Nanobody design against a BolA family transcriptional regulator

The target was a BolA family transcriptional regulator from Enterobacterales.

Target sequence: MKNSEIQKLLMTSLPLDKVYVDSDDNHHFKIVAIGEIFNKLNYVQKQQLIYQPLAKYISDQTIHAVSIKTYTPKEWSYNKKLM

Starting nanobody, numbered sequentially along the chain: QVQLVESGGGSVQAGGSLRLSCAASGNTSNIFLLGWFRQAPGKEREGVAALIGRIGYPYYADSVKGRFTVSLDNAKNTVYLQMNSLKPEDTALYYCAATQYPGLESPLSELSYDYWGQGTQVTVSA

Backbone model:
Amino acid sequence: MKNSEIQKLLMTSLPLDKVYVDSDDNHHFKIVAIGEIFNKLNYVQKQQLIYQPLAKYISDQTIHAVSIKTYTPKEWSYNKKLM
Amino acid sequence: QVQLVESGGGSVQAGGSLRLSCAASGNTSNIFLLGWFRQAPGKEREGVAALIGRIGYPYYADSVKGRFTVSLDNAKNTVYLQMNSLKPEDTALYYCAATQYPGLESPLSELSYDYWGQGTQVTVSA
């Protein structure tokens, strides 16, 4: 599965500001999701929200593993200063 | 594996209000989107409102924004459509729909939904 396909799926499925997807092998993906919706969620809820649109592709082995990081736009702005 | 049953339809004069209910049963814990659709005679079925089940985030068609409100009672597995300021053009058969796995289509596209109710009639007279 391509990075752009995962990005499009997540951006279409959820009210996110931005999604970054990185993978060297099209099977193991690093996902950064940015959105105001994360303000009201705990860690597990954030993971589940991003995981749910991907679940069938993980179940059928199209995606082998995902690493999910979530930020509000404010958190992301701060994180960008440290990069 | 998900069953949906709509209720609350009826007849009302223009300017009136109705609340539709949709009770979900079966394997409801994995529902991602819940939606309301309508089909007027001689027209295609169109999306009216939807929400993301986990967070209650709503989507509305432009034609109903400010008049309709979608909501979810997780304890009862029931989604509601509160319809205010009703107009004769809101007359339609209203359907509840659900999906567990979103695709690349809009939350207001019928192509996003796998499970459908039988519909409840709403009639708005002038």

All structures and binding effects here were computed, not measured.

Step 1 changed the nanobody's Tyr57 to Phe and Gln100 to Ile. Tyr57, in CDR2, lay against target Pro15, and Gln100, in CDR3, grazed target Gln52. The predicted interface was about as stable as before, so the starting design remained the current lead. Phe57 kept the Pro15 contact, suggesting that the ring mattered more than its hydroxyl, while Ile100 had no lasting contact.

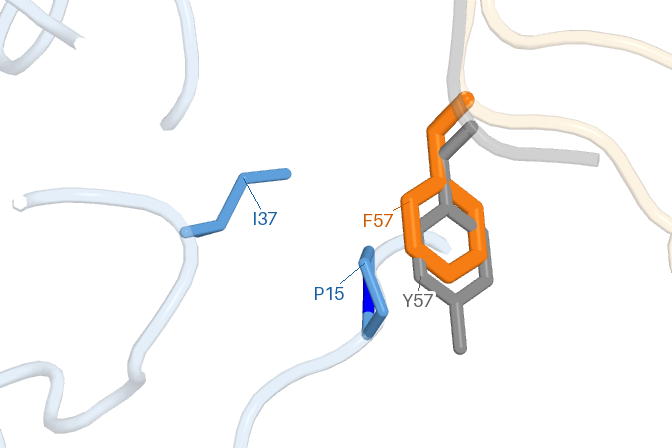
Tyr57 to Phe beside target Pro15 and Ile37, with the old side chain gray, the new one orange and target residues blue. The close-ups each come from a single predicted structure, whose polar contacts are dashed; the text goes by what most predictions agree on, which may be fewer bonds.

Step 2 swapped Leu34 to Tyr and Arg54 to Leu. Leu34, in CDR1, had no steady hold on the target. Arg54, in CDR2, hydrogen-bonded to target Gln48 and Gln52 and rested on Gln48 and Leu49. Predicted binding was judged far better, and both swaps were kept. Tyr34 also stayed off the target, and nanobody Ile52 lost target Leu14. Leu54 gave up the hydrogen bonds but kept the packing. A nonpolar side chain may suit the helix surface around Leu49, though Tyr34 could have contributed indirectly.

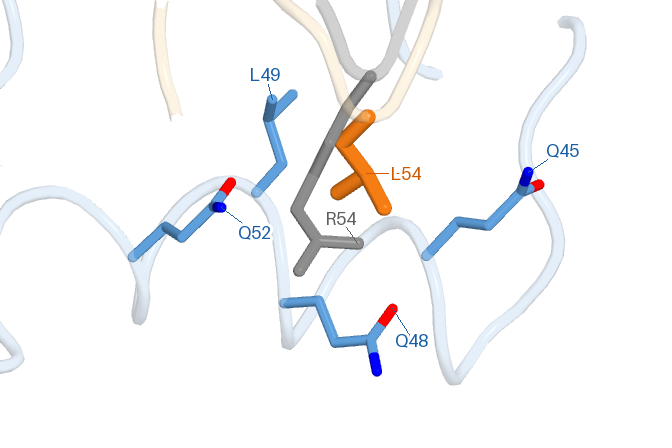
Arg54 to Leu, with target Gln45, Gln48, Leu49 and Gln52.

Step 3 changed Tyr101 to Phe in CDR3, where the ring lay against target Lys56. Modelled binding held steady, and the swap was not kept. Phe101 made the same contact, so the hydroxyl was probably dispensable.

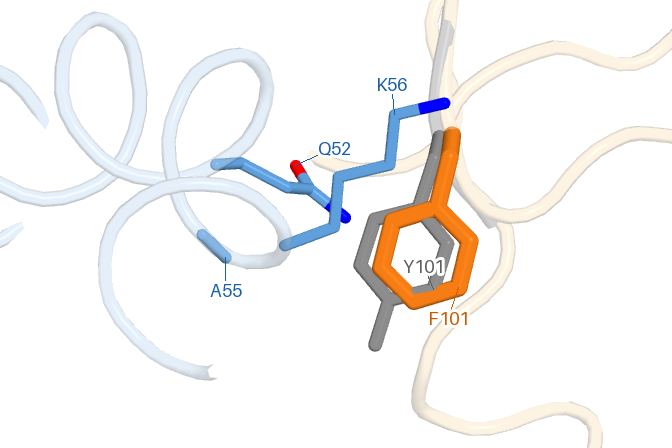
Tyr101 to Phe, with target Gln52, Ala55 and Lys56.

Step 4 combined Ile31 to Thr with Ile55 to Trp. Ile31, in CDR1, made a backbone hydrogen bond to target Gln52, and Ile55, in CDR2, nestled against target Ile37, Leu41 and Leu49. Recognition was expected to deteriorate sharply, and the pair was dropped. The nanobody could not be placed reliably. Tryptophan may have been too bulky for that hydrophobic cluster, but Thr31 could also have been responsible.

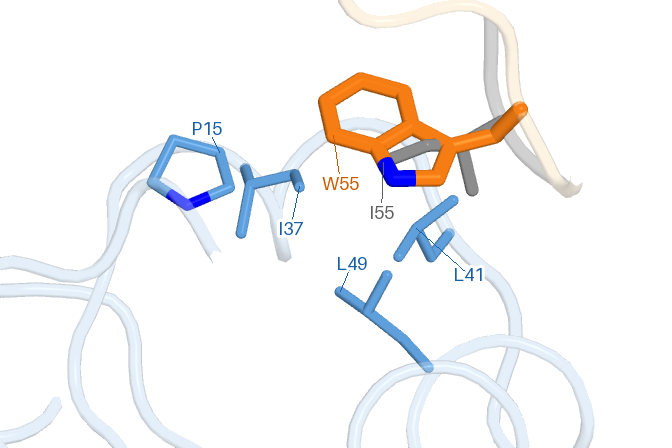
Ile55 to Trp, with target Pro15, Ile37, Leu41 and Leu49.

Step 5 swapped Tyr57 to Trp, at a position then touching target Pro15 and Ile37. Predicted binding was impaired, so Tyr57 stayed. Trp57 reached the same residues, and the contacts did not explain the loss. The larger ring may have fitted less comfortably.

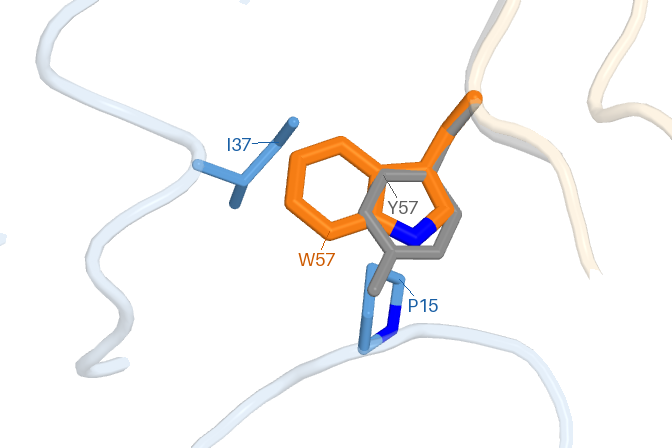
Tyr57 to Trp, with target Pro15 and Ile37.

Step 6 changed Leu54 to Tyr, replacing the side chain that sat on target Gln48 and Leu49. Modelled recognition was much poorer, and Leu54 was retained. No dependable binding pose emerged. A long, rigid ring was probably hard to accommodate against this helix.

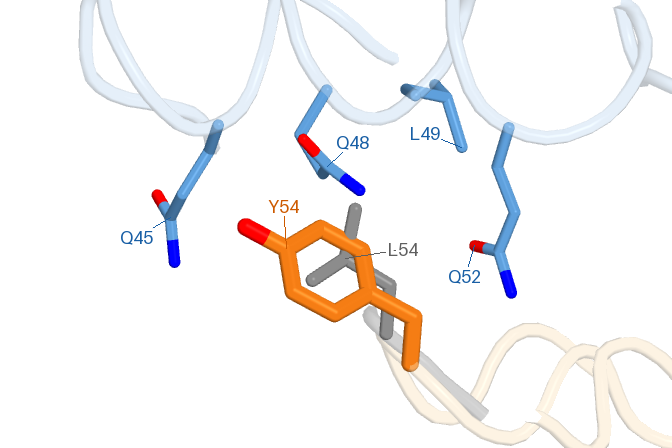
Leu54 to Tyr, with target Gln45, Gln48, Leu49 and Gln52.

Step 7 paired Phe32 to Thr with Glu105 to Gln. Phe32, in CDR1, spanned target Ser13, Leu14, Gln52 and Pro53, while Glu105, in CDR3, only brushed target Thr12. The predicted interface was far less stable, and neither swap was kept. Its geometry was uncertain. Small, polar threonine seemed unlikely to cover the ring's footprint, although the two swaps were not separated.

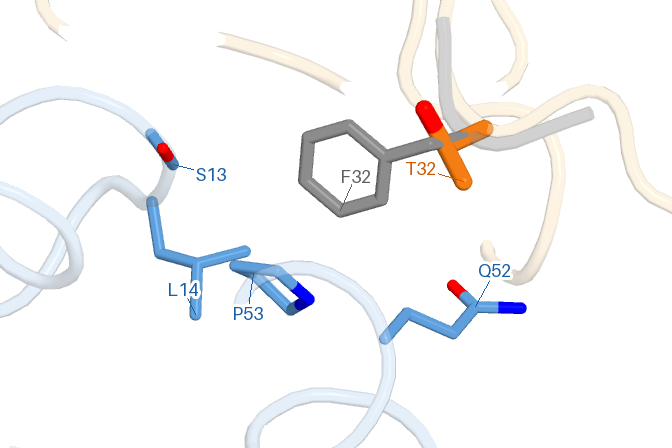
Phe32 to Thr, with target Ser13, Leu14, Gln52 and Pro53.

Step 8 swapped Leu33 to Arg and Glu105 to Ser. Leu33, in CDR1, had no regular target contact, and Glu105 lay at the edge of target Thr12. Computed binding was judged better, and this became the current lead. Arg33 grazed target Ser13, and Ser105 still brushed Thr12. The backbone hydrogen bond to target Gln52 passed from nanobody Ile31 to Gln100. Nanobody Ile52 traded target Pro15 for Leu14, and Leu54 traded Gln48 for Gln45. The gain may have come from loop resettling or the more positive charge, and could not be assigned to either swap.

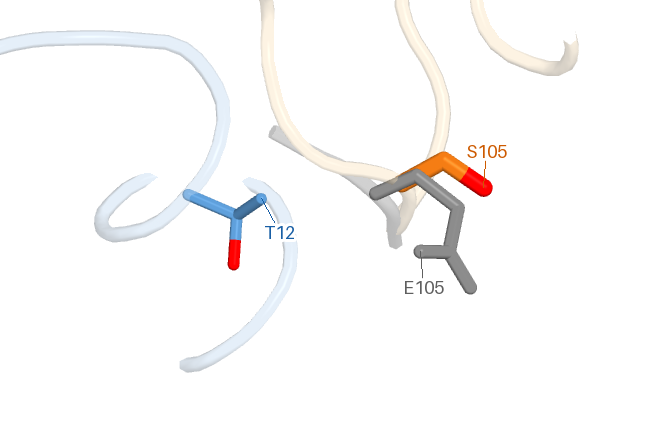
Glu105 to Ser, with target Thr12.

Step 9 tried Gln100 to Ile alone, at a residue whose backbone now bonded to target Gln52. Predicted binding improved, and the swap was carried forward. Ile100 had no steady contact, and nanobody Asn30 also lost its backbone bond to Gln52. Nanobody Leu54 returned from target Gln45 to Gln48, Tyr57 regained Ile37, and Ile52 let go of Leu14. The benefit was probably indirect, perhaps through loop shape. Its absence in step 1 could have reflected the different background or the accompanying Phe57.

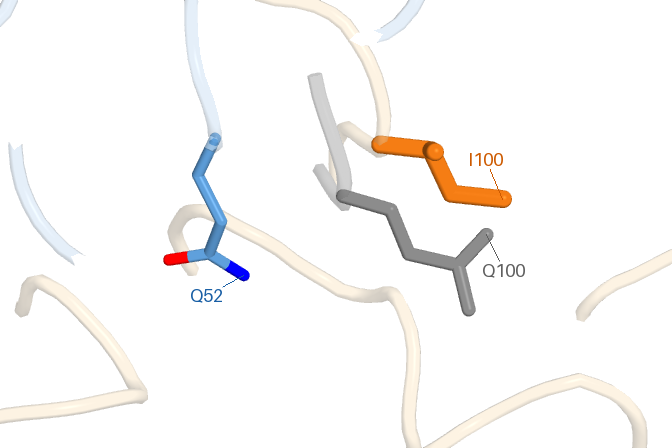
Gln100 to Ile, with target Gln52.

Step 10 made the reversions Leu54 to Arg and Ser105 to Glu. Leu54 rested on target Gln48 and Leu49, and Ser105 skimmed Thr12. Recognition was expected to deteriorate, so the current lead stood. Arg54 restored its hydrogen bonds to Gln48 and Gln52 and still touched Leu49, while Glu105 remained marginal. Nanobody Asn30, Ile52 and Ile55 gained contacts with target Gln52, Leu14 and Pro15, respectively, and Tyr57 lost Ile37. Exposed hydrogen bonds compete with water and may have added little, though either reversion could have caused the decline.

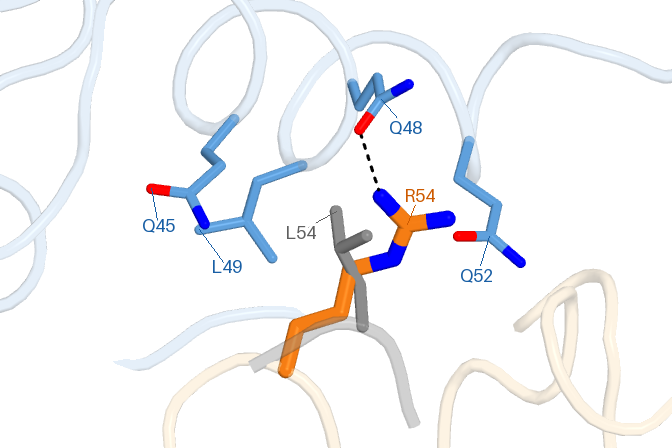
Leu54 to Arg, with target Gln45, Gln48, Leu49 and Gln52.

Step 11 combined Leu54 to Ile with Tyr59 to Phe. Leu54 lay on target Gln48 and Leu49, and Tyr59, also in CDR2, lightly touched target Ser13, Leu14 and Pro15. Predicted binding was severely impaired, and both swaps were discarded. Ile54 kept the same partners, while Phe59 grazed only Pro15. These small changes hardly explained the loss, which may have involved isoleucine's branching near the backbone or the missing hydroxyl.

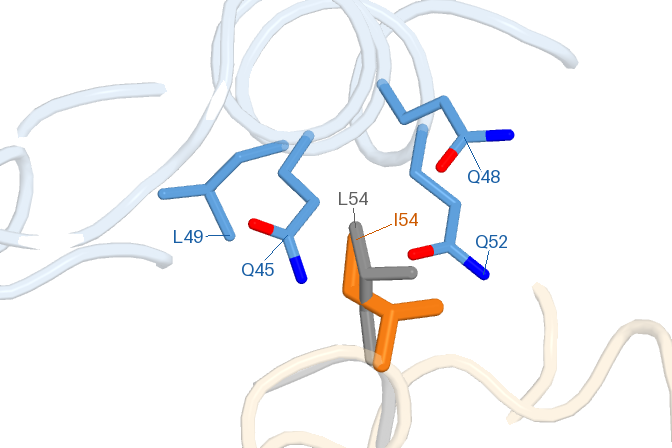
Leu54 to Ile, with target Gln45, Gln48, Leu49 and Gln52.

Step 12 swapped Ile52 to Leu and Tyr101 to Phe. Ile52, in CDR2, loosely bordered target Ser13, Leu14, Pro15 and Leu49, and Tyr101 covered target Ala55 and Lys56. Modelled recognition was intact but no better, leaving the current lead in place. Leu52 settled on Pro15, and Phe101 retained only Lys56. Both positions seemed to tolerate a close chemical relative.

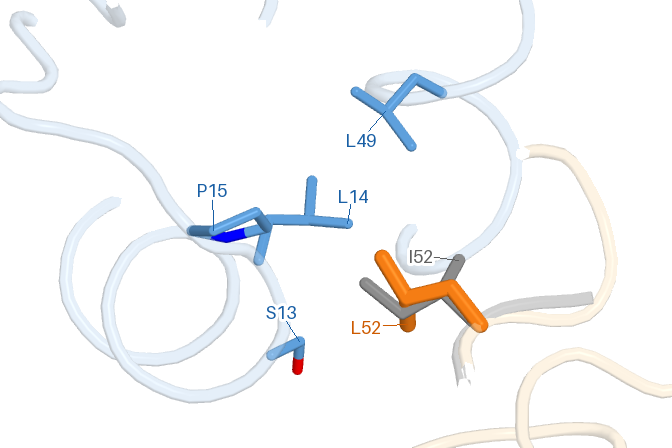
Ile52 to Leu, with target Ser13, Leu14, Pro15 and Leu49.

Step 13 changed Ser106 to Gly, at a CDR3 position that just reached target Thr12. The interface was predicted to be about equally stable, and Ser106 stayed. Gly106 kept the faint contact, suggesting that the side chain contributed little.

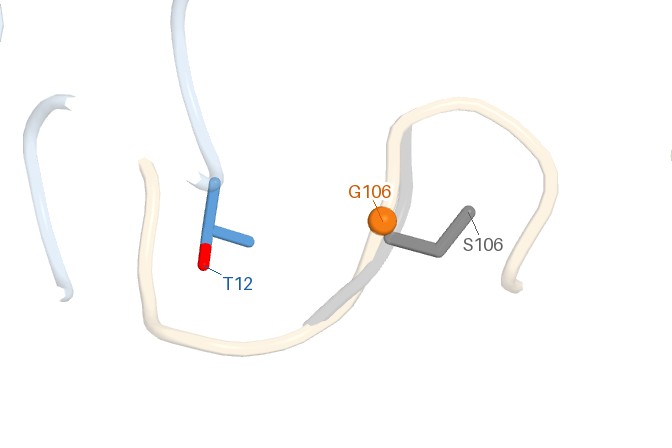
Ser106 to Gly, with target Thr12.

Step 14 paired Ile31 to Pro with Phe32 to Trp. Ile31 grazed target Gln52, and Phe32 sat against target Ser13, Leu14, Gln52 and Pro53. Computed binding was judged far worse, and the pair was dropped. Pro31 had no steady contact, Trp32 exchanged Ser13 for Leu49, and nanobody Tyr101 lost target Ala55. The larger ring may have shifted the fit, or proline may have distorted CDR1.

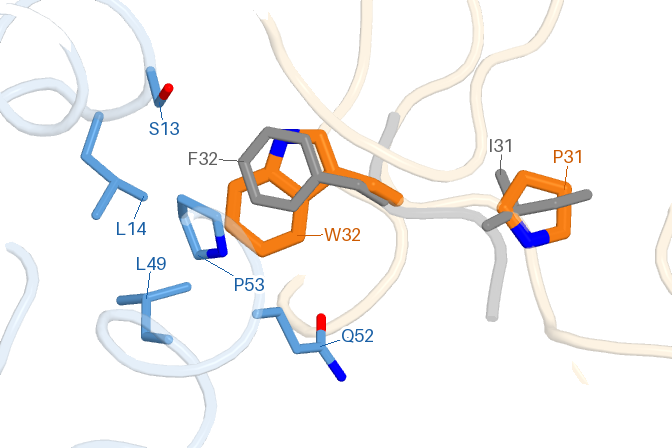
Ile31 to Pro and Phe32 to Trp, with target Ser13, Leu14, Leu49, Gln52 and Pro53.

Step 15 swapped Ser112 to Ala, at a CDR3 position with no sustained target contact. Predicted binding held steady, and the swap was not adopted. Ala112 likewise stayed clear, which probably explained the tolerance, although nanobody Ile55 lost target Ile37.

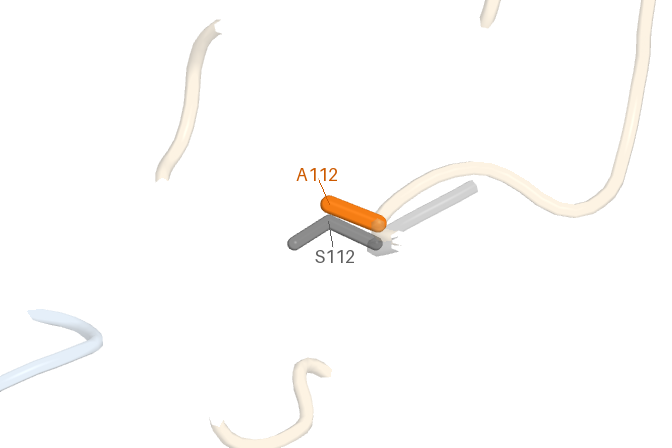
Ser112 to Ala, with no target residue close enough to be drawn.

Step 16 changed Tyr57 to Ile and Leu104 to Thr. Tyr57 leaned on target Pro15 and Ile37, and Leu104, in CDR3, on target Lys8 and Leu9. Recognition was expected to deteriorate greatly, so neither swap was kept. The complex could not be modelled with confidence. Shortening side chains on separate patches probably removed useful nonpolar surface, but their shares of the loss were unknown.

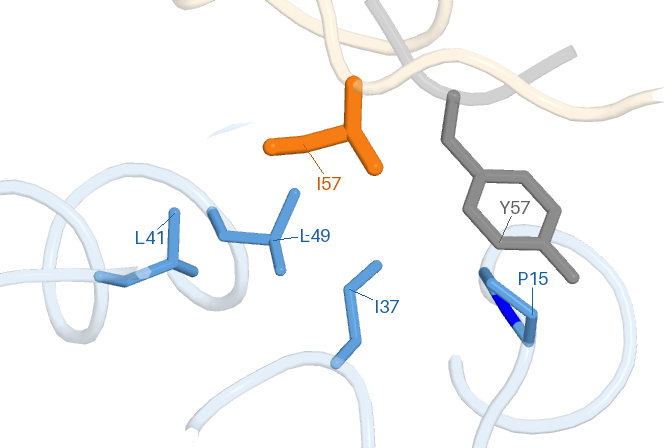
Tyr57 to Ile, with target Pro15, Ile37, Leu41 and Leu49.

Step 17 swapped Ser105 to Leu, beside the slight contact with target Thr12. Predicted binding was impaired, and Ser105 was retained. Leu105 still only brushed Thr12, so the contacts offered no explanation. A small polar residue may simply have suited this edge better.

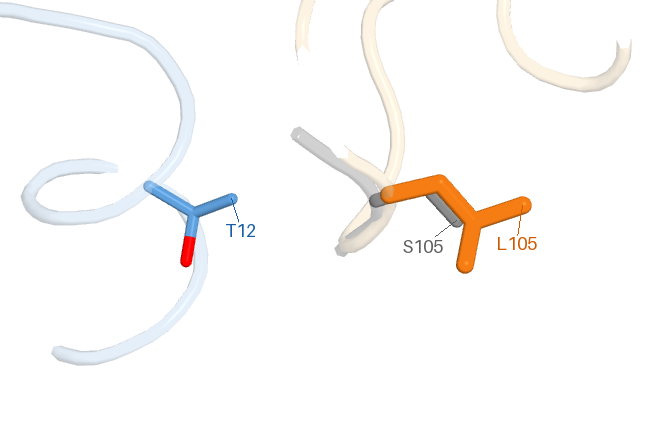
Ser105 to Leu, with target Thr12.

Step 18 combined Phe32 to Leu with Leu54 to Ile. Phe32 bridged target Ser13, Leu14, Gln52 and Pro53, and Leu54 met target Gln48 and Leu49. Modelled recognition was much poorer, and both swaps were dropped. No reliable pose was found. Both replacements were hydrophobic, suggesting that shape mattered at one or both positions.

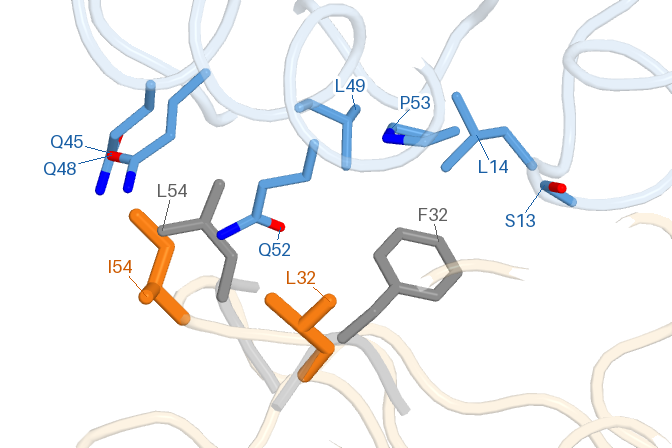
Phe32 to Leu and Leu54 to Ile, with target Ser13, Leu14, Gln45, Gln48, Leu49, Gln52 and Pro53.

The best design overall came from step 9 and carried Leu33 to Arg, Leu34 to Tyr, Arg54 to Leu, Gln100 to Ile and Glu105 to Ser. It was predicted to bind far better than the start, with a confidently modelled interface.

Final sequence: QVQLVESGGGSVQAGGSLRLSCAASGNTSNIFRYGWFRQAPGKEREGVAALIGLIGYPYYADSVKGRFTVSLDNAKNTVYLQMNSLKPEDTALYYCAATIYPGLSSPLSELSYDYWGQGTQVTVSA

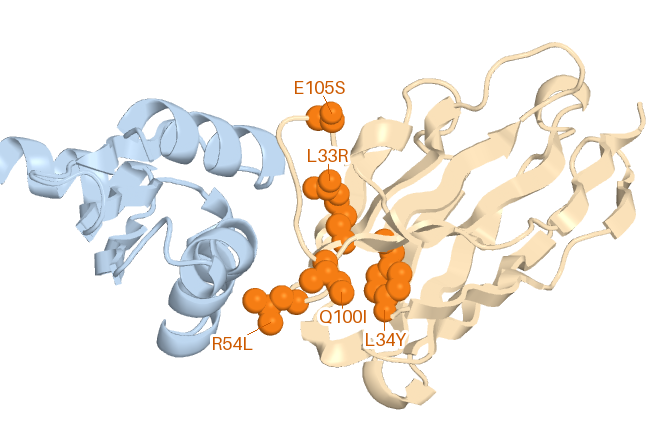
The final complex, with the target pale blue, the nanobody pale orange and side chains that differ from the start as orange spheres.

The predictions favored closely fitted nonpolar packing on this target. The nanobody's Phe32 covered target Ser13, Leu14, Gln52 and Pro53, while its Leu54 lay on Gln48 and Leu49 and its Ile55 met Ile37, Leu41 and Leu49. A single aromatic ring suited nanobody position 57, against target Pro15 and Ile37, and position 101, against Lys56 and, with tyrosine, Ala55. Nanobody Pro102 on target Ser13 and Pro53, and Leu104 on Lys8 and Leu9, completed the interface. Away from that core, the predictions favored Ile100 and a small polar residue at 105, with Arg33 and Tyr34 supported only as members of pairs.

The clearest swaps to avoid were Leu54 to Tyr, Tyr57 to Trp and Ser105 to Leu, each predicted to weaken binding on its own. Paired swaps also argued, less directly, against replacing Phe32, enlarging Ile55, putting Ile or Arg at 54, or shortening Tyr57 and Leu104. Extra bulk or extra hydrogen bonds did not by themselves bring better predicted binding.